# Tuning a helical minibinder against a DUF5082 protein

The starting design is a 68-residue minibinder whose two helices lie against a largely helical surface of a DUF5082 domain-containing protein from Coriobacteriaceae. Every structure and binding outcome here comes from computation, not from experiment.

Target sequence: MNQKKQELDAVQSERSQYMATAQRIGEIYDRLAQNKATVREKRDALNSFKDDEYAWFVGTQYDEAYRGSVQTVVGSYDTLIKLLDTNLDMLNNERRRYENKAYECDGLIGVLERGINYLGRSIQNLIN

Starting binder: NKQLEEQRKALKEPIEGAEFLIKFHEKFTKDNDSPKTKKFLKDLKELLENLQAYLAGVEEAMEVLKKN

A model of the two together, with the target as the first chain:
């Protein structure tokens, strides 16, 4: 009886940890997916601005450094988006993996709970 | 995790570029109050905030998956 209750507590703790991990991965996924949309929007705005006649820096000693930094920020986006798409797929798979680990715990919890209930009834029948 | 590390590394240059551009605007265009310049600075600060949040999310994912 006591050994089965200790096993049940351990499996329930494991299940809670797996589900908490899956939930945290899902929250990270959602934030990264939203950031992807926002990053694309702001990258497009920045790219449009660099083509405009906007430059309070035109003809100054800082013109080249400013233009170089704009090119760096805009030019890195294709790489960022490819990596993010791959990582979003991986995070979704990891979330599912931890959810499945928690579902496996549910099966074992059911077995342990039924065993504890059976033992509890058997003891009560002996007393009565 | 190699894929998340590549993402983390790929974020450094755009973040540094955005920080530099904001610093430029704050130091060398503080007297330029045109609506176009104000909007550009606002968009740039929002971009930096989103890139920093993106990096934080990647680092959180690396930490979560590292424990396993």
């Amino acid at each position: 009886m006591n050994q089965k209750k200790q096993e049940l507590d351990a499996v329930q703790s494991e299940r809670s940890q797996y589900m908490a991990t899956a939930q945290r991965i899902g929250e990270i996924y959602d934030r990264l997916a939203q950031n992807k949309a926002t990053v694309r929007e702001k990258r497009d705005a920045l790219n449009s601005f660099k083509d405009d006649e906007y430059a309070w820096f035109v003809g100054t000693q800082y013109d080249e450094a400013y233009r170089g930094s704009v090119q760096t920020v805009v030019g890195s986006y294709d790489t960022l988006i490819k990596l993010l798409d791959t990582n979003l797929d991986m995070l979704n798979n990891e979330r599912r993996r931890y959810e499945n680990k928690a579902y496996e715990c549910d099966g074992l919890i059911g077995v342990l709970e039924r065993g504890i209930n059976y033992l509890g009834r058997s003891i009560q029948n002996l007393i009565n | 995790n190699k894929q998340l590390e590549e993402q983390r590394k790929a974020l450094k240059e755009p973040i540094e570029g955005a920080e530099f551009l904001i610093k430029f605007h704050e130091k060398f265009t503080k007297d330029n109050d045109s609506p176009k310049t104000k909007k550009f600075l606002k968009d740039l600060k929002e971009l930096l905030e989103n890139l920093q949040a993106y990096l934080a999310g990647v680092e959180e994912a690396m930490e979560v998956l590292k424990k396993n």

On the binder's first helix, Gln7 and Leu11 sit near target Leu80, while Leu21, Phe24, His25 and Phe28 cover an aromatic patch around target Phe57, Tyr62 and Tyr66. On the second, Phe40 and Leu47 meet target Leu46, Asp43 and Glu46 form salt bridges with target Lys42, and Glu60 pairs with target Arg31.

Each step mutates the template, meaning the best binder so far, and is compared with it.

## 1. Glu6 to His and Gln7 to His

What happens with neighboring histidines early in the first helix? The binder is predicted to bind worse, so the template stays. His6 rests on target Leu83, which Glu6 only grazes. His7 keeps the hydrogen bond to target Asn87 but loses those Gln7 makes to the backbone of target Leu80 and Leu84. A rigid ring may reach that backbone less easily than a flexible amide, though either mutation could be responsible.

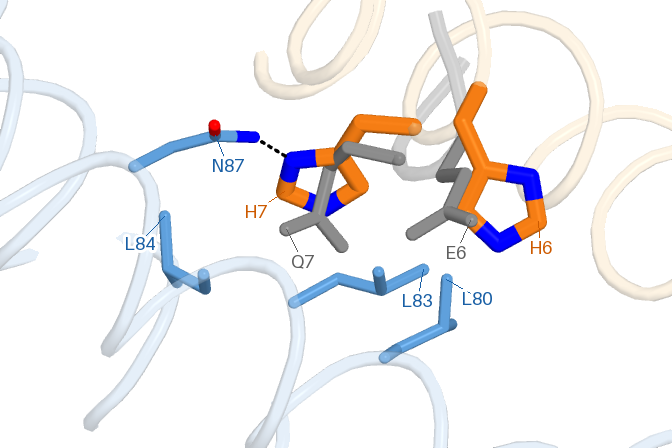
Gln7 to His and Glu6 to His near target Leu80, Leu83, Leu84 and Asn87, with old side chains gray, new ones orange and target residues blue. In every panel, a dashed line is a polar contact in that particular model; the text counts only contacts that most of the models share.

## 2. Leu47 to Met and Glu60 to His

How does the binder fare with these second-helix mutations? It is predicted to bind far worse, and both are dropped. In the template, Leu47 lies against target Lys42, Leu46 and Tyr77, and Glu60 pairs with target Arg31. The mutant cannot be placed reliably on the target, so there are no new contacts to explain the loss.

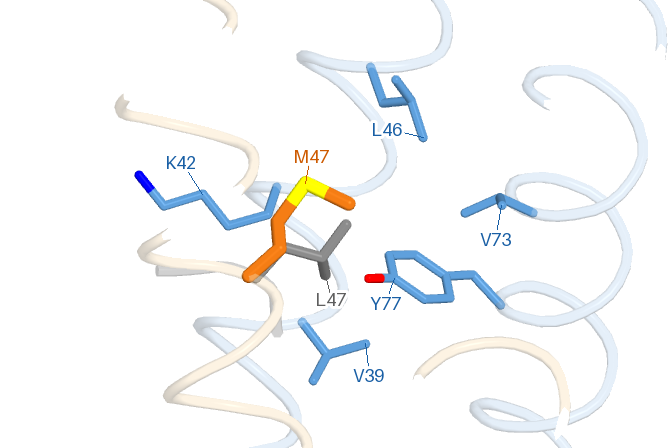
Leu47 to Met beside target Val39, Lys42, Leu46 and Tyr77.

## 3. Asn50 to Ala

What does a smaller side chain do midway along the second helix? This design is predicted to bind better and becomes the template. Ala50 touches target Thr38, as Asn50 does, while binder Leu47 gains contact with target Val39 and other contacts shift. Alanine favors helices more than asparagine and has no polar group to bury, which may help the helix settle here.

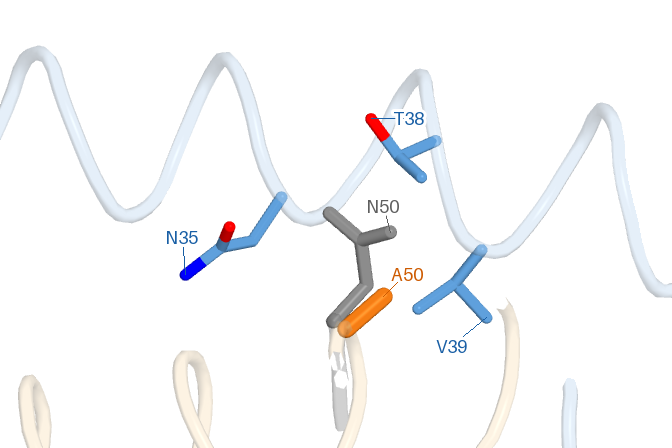
Asn50 to Ala beside target Asn35, Thr38 and Val39.

## 4. His25 to Ile and Asp43 to Trp

What follows when each helix trades a polar residue for a hydrophobic one? Predicted binding is far worse, and neither mutation is kept. Ile25 leaves target Tyr66 for Trp56 and Phe57. Trp43 spreads over target Lys42, Ala45 and Phe49 but cannot form the salt bridge with Lys42. The new packing does not pay off, and the effects of the two mutations cannot be separated.

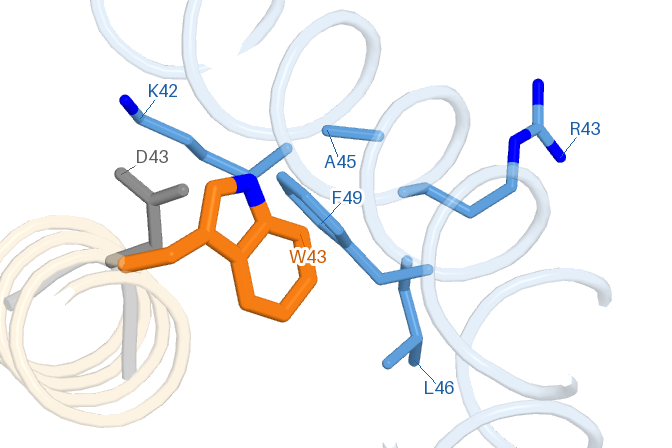
Asp43 to Trp near target Lys42, Ala45, Leu46 and Phe49.

## 5. Gly17 to Gln and Phe28 to Val

What if one first-helix residue grows while another shrinks? The result is predicted to bind better and becomes the template, carrying both mutations alongside Ala50. Gly17 hardly reaches the target, whereas Gln17 lies against target Thr72 and hydrogen-bonds to Ser76. Phe28 touches target Tyr62, and the smaller Val28 reaches Val58 and Tyr66 as well. Filling a gap and fitting the aromatic patch more closely could both contribute.

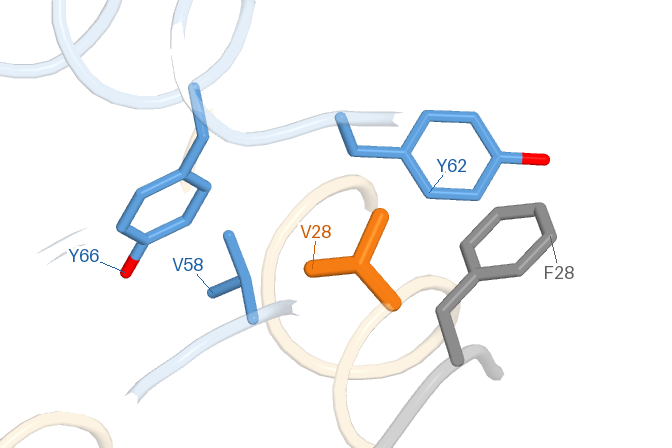
Phe28 to Val among target Val58, Tyr62 and Tyr66.

## 6. Glu60 to Trp

How does an aromatic ring compare with an acid late in the second helix? Predicted binding is about the same, so Glu60 stays. It forms salt bridges with target Arg24 and Arg31, while Trp60 lies against target Ile28 and Arg31. Packing by the broad ring may make up for the lost charge pairing.

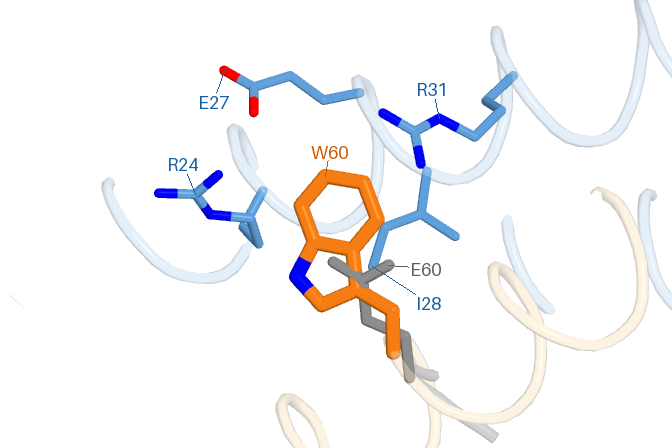
Glu60 to Trp near target Arg24, Ile28 and Arg31.

## 7. Asp43 to Tyr and Tyr54 to Leu

What comes of adding one tyrosine and removing another? The prediction changes little, and the template stands. Tyr43 exchanges the salt bridge with target Lys42 for packing against Ala45, Leu46 and Phe49. Leu54 keeps Tyr54's contacts with target Leu32, Asn35 and Leu84 but loses its hydrogen bond to Asn87. Neither polar interaction appears essential in this combination.

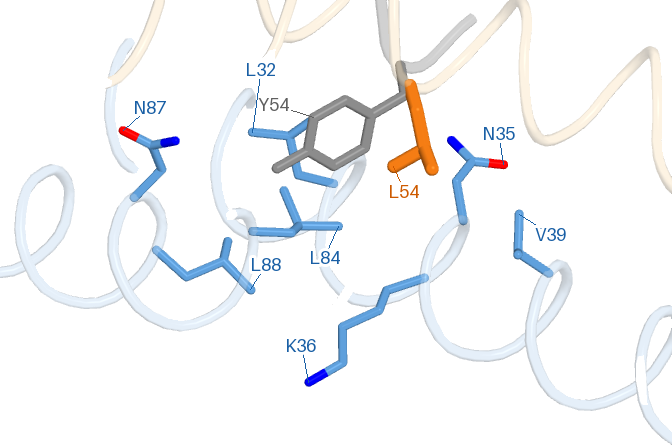
Tyr54 to Leu among target Leu32, Asn35, Leu84 and Asn87.

## 8. Asp43 to Phe and Val64 to Glu

What happens when the second helix loses an acid and gains one farther along? The binder is predicted to bind far worse, and both mutations are discarded. Phe43 gives up the salt bridge with target Lys42 while covering it, Ala45, Leu46 and Phe49. Glu64 turns valine's simple contact with target Arg24 into a salt bridge and also touches Ile28. These contacts do not explain so large a drop, since Tyr43 makes a similar exchange in step 7.

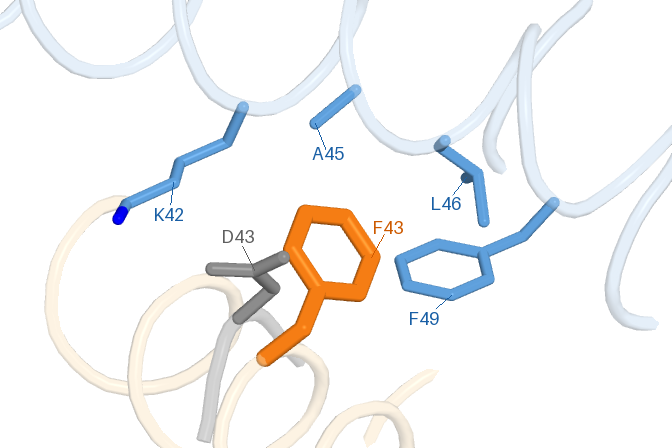
Asp43 to Phe near target Lys42, Ala45, Leu46 and Phe49.

## 9. Phe24 to Met and Glu46 to Gln

What is the effect of removing a ring and a charge? Binding is predicted to be much the same, so the template remains. Met24 holds on to target Ala65 and Tyr66 but loses Tyr62 and Ser69, the latter picked up by binder Phe20. Gln46 hydrogen-bonds to target Lys42 in place of a salt bridge. Each mutation seems to preserve enough of the original role.

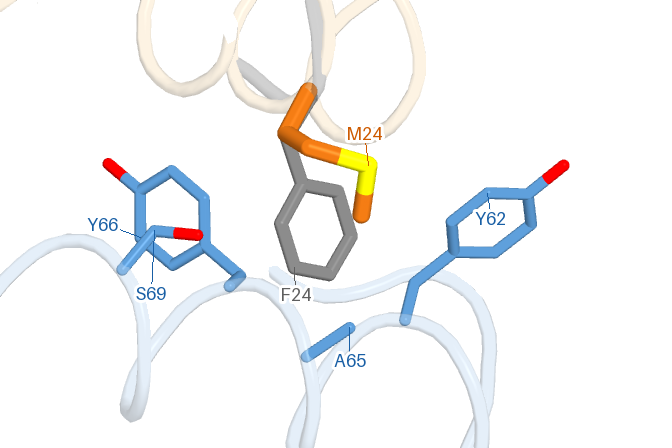
Phe24 to Met near target Tyr62, Ala65, Tyr66 and Ser69.

## 10. Gln3 to Asn and Val64 to Glu

How do mutations near opposite ends of the binder play out? Predicted binding holds about level, and neither is adopted. The shorter Asn3 still touches target Met90 but loses the hydrogen bond to the backbone of Thr86. Glu64 forms a salt bridge with target Arg24 as binder Glu60 loses its own, so the arginine may simply be changing partners.

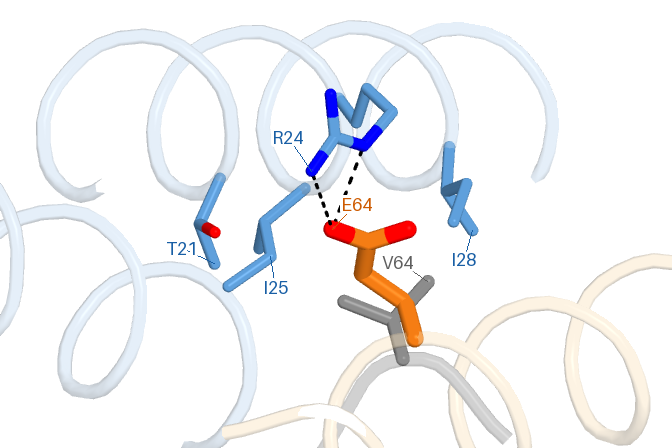
Val64 to Glu near target Thr21, Arg24, Ile25 and Ile28.

## 11. Tyr54 to Leu

What does this mutation do alone? It is predicted to bind about as well as the template, which keeps Tyr54. Leucine again meets target Leu32, Asn35 and Leu84 without bonding to Asn87, while the backbone of binder Gln3 gains a hydrogen bond there. Nonpolar packing probably matters more at position 54 than the hydroxyl does.

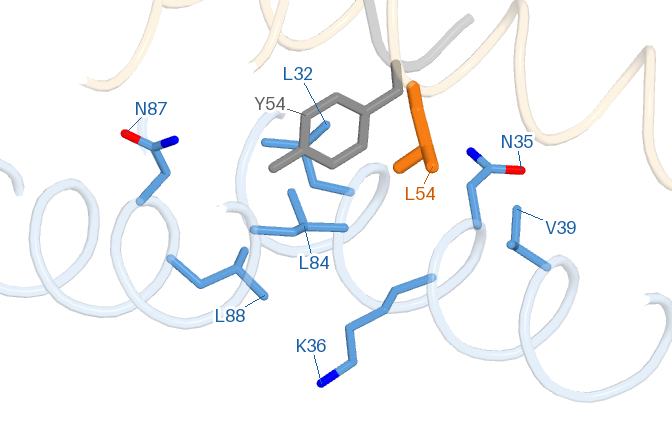
Tyr54 to Leu beside target Leu32, Asn35, Leu84 and Asn87.

## 12. Lys27 to Leu

How does leucine compare with lysine late in the first helix? There is no clear predicted difference, and Lys27 stays. The lysine only brushes target Tyr62, and Leu27 makes no lasting contact. The position seems too peripheral for added hydrophobicity to count.

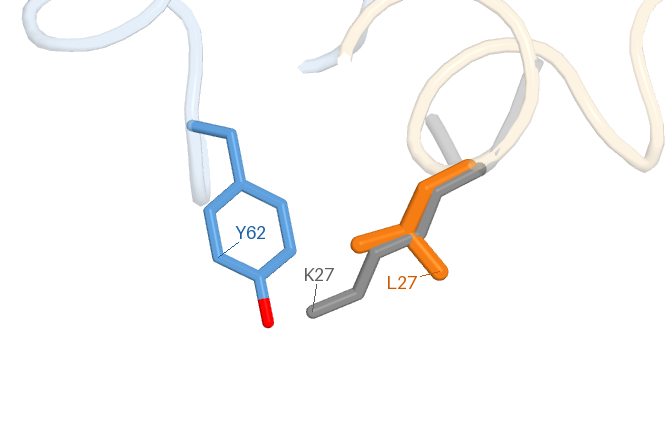
Lys27 to Leu near target Tyr62.

## 13. Lys36 to Ala

What happens when a long side chain early in the second helix is trimmed? Predicted binding barely moves, and the template is retained. Lys36 lies against target Trp56 and Phe57, while Ala36 falls short of both. That packing appears to contribute little.

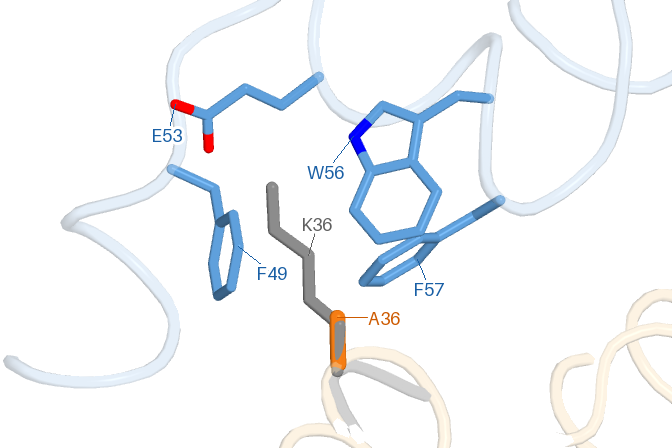
Lys36 to Ala near target Phe49, Trp56 and Phe57.

## 14. His25 to Ile and Leu47 to Trp

How does this hydrophobic pair perform? It is predicted to bind worse and is not carried forward. Ile25 still touches target Tyr66 but loses histidine's hydrogen bond to it and the contact with Phe57. Trp47 reaches target Arg43, Leu46, Val73 and Leu80, yet both it and binder Pro14 lose touch with target Tyr77. The bulky ring may disturb the fit there, although Ile25 could also account for the decline.

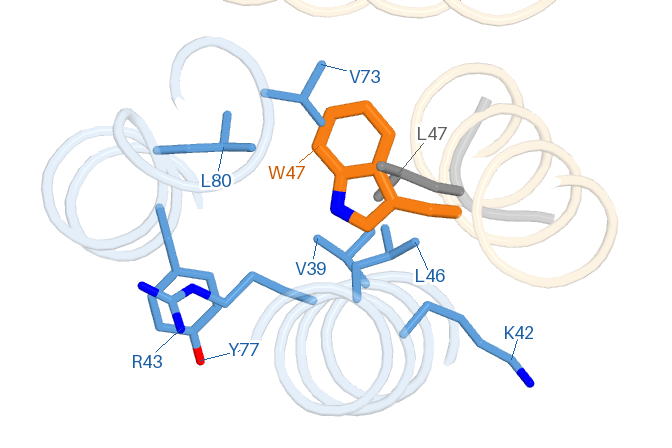
Leu47 to Trp among target Val39, Lys42, Leu46, Val73, Tyr77 and Leu80.

## 15. His25 to Tyr and Gly57 to Pro

What results from a larger ring in the first helix and a proline in the second? This binder is predicted to bind far worse, leaving the template in place. Tyr25 loses target Phe57 and Tyr66 and only skims Val70, while binder Leu21 also loses Tyr66. Pro57 presses on target Arg31 and Leu32, more contact than glycine makes, but proline tends to kink helices. Either the loosened aromatic patch or a distorted helix could be the cause.

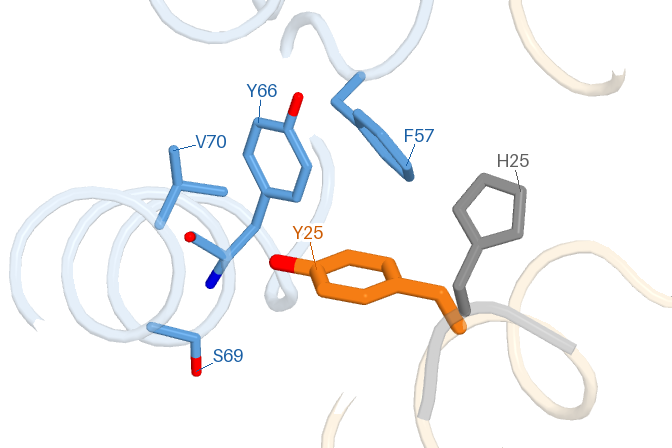
His25 to Tyr near target Phe57, Tyr66, Ser69 and Val70.

## 16. Phe24 to Tyr

What does an added hydroxyl do at the aromatic patch? Predicted binding is essentially unchanged, so Phe24 remains. Tyr24 hydrogen-bonds to target Asp63 and keeps Ala65 and Tyr66, but leaves Tyr62 and Ser69. Binder Gln17 also loses its hydrogen bond to target Ser76, so gains and losses may cancel.

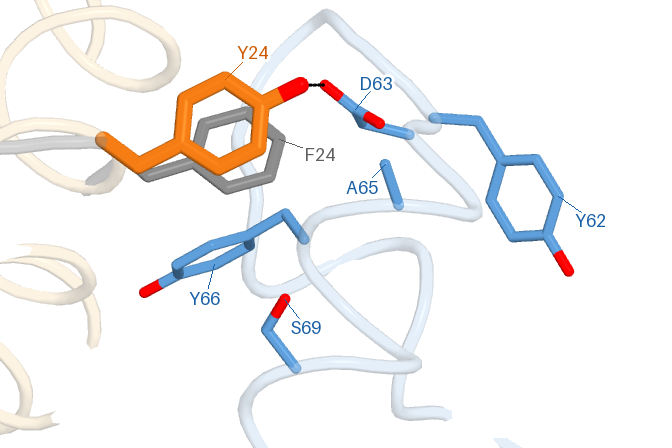
Phe24 to Tyr near target Tyr62, Asp63, Ala65 and Tyr66.

## 17. Thr29 to Ile and Leu47 to Arg

What happens when one site turns nonpolar and another turns positive? The design is predicted to bind worse, and both mutations are set aside. Thr29 scarcely meets target Phe57 and Val58, and Ile29 has no stable contact. Arg47 keeps target Tyr77 but loses Val39 and Lys42, and binder Pro14 again parts from Tyr77. A positive charge may suit this largely nonpolar site beside a lysine poorly, though Arg47 is not tested alone.

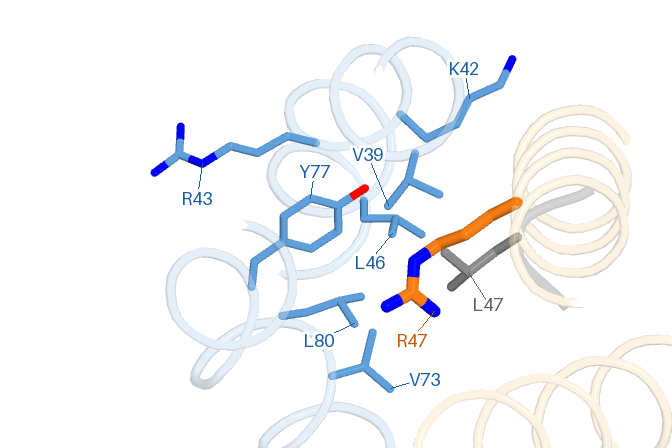
Leu47 to Arg near target Val39, Lys42, Arg43 and Tyr77.

## What this target wants from a binder

The best design is the template from step 5, combining Gly17 to Gln, Phe28 to Val and Asn50 to Ala. It is predicted to bind far better than the start, with a confidently modelled interface.

Final binder: NKQLEEQRKALKEPIEQAEFLIKFHEKVTKDNDSPKTKKFLKDLKELLEALQAYLAGVEEAMEVLKKN

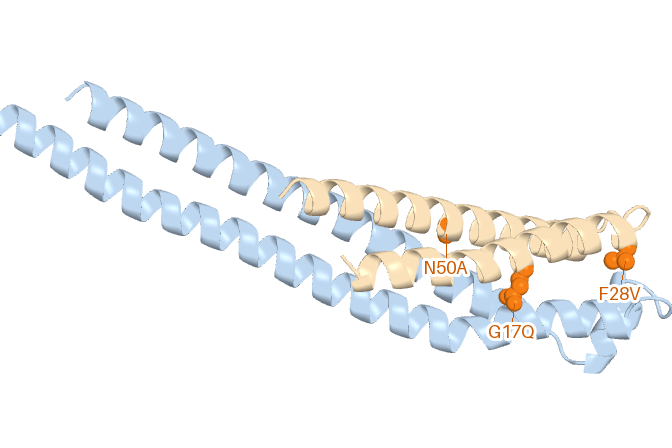
The final complex, with the target pale blue, the binder pale orange and side chains that differ from the start as orange spheres.

The predictions favor close packing by modestly sized side chains. Binder Leu21, Phe24, His25, Val28 and Phe40 cover the aromatic patch around target Tyr66, while Pro14, Leu47 and Leu51 gather around target Tyr77. Alanine suits position 50, opposite target Thr38, and is the only mutation with an isolated predicted gain. Gln17, reaching target Ser76, and Val28 are favored as a pair, and Gln7 supplies an amide that reaches the target's backbone.

Elsewhere the predictions allow some freedom: Phe, Met or Tyr at binder position 24, Tyr or Leu at 54, and Glu or Trp at 60. The mutations tried at 27 and 36 make little difference.

They argue against replacing His25 or Leu47, against histidines at 6 and 7, and against proline at 57, though all this evidence comes from paired mutations. Aromatic rings at 43 never accompany a predicted gain, so Asp43 opposite target Lys42 is the safer choice, and extra hydrophobic contact should not be assumed to help.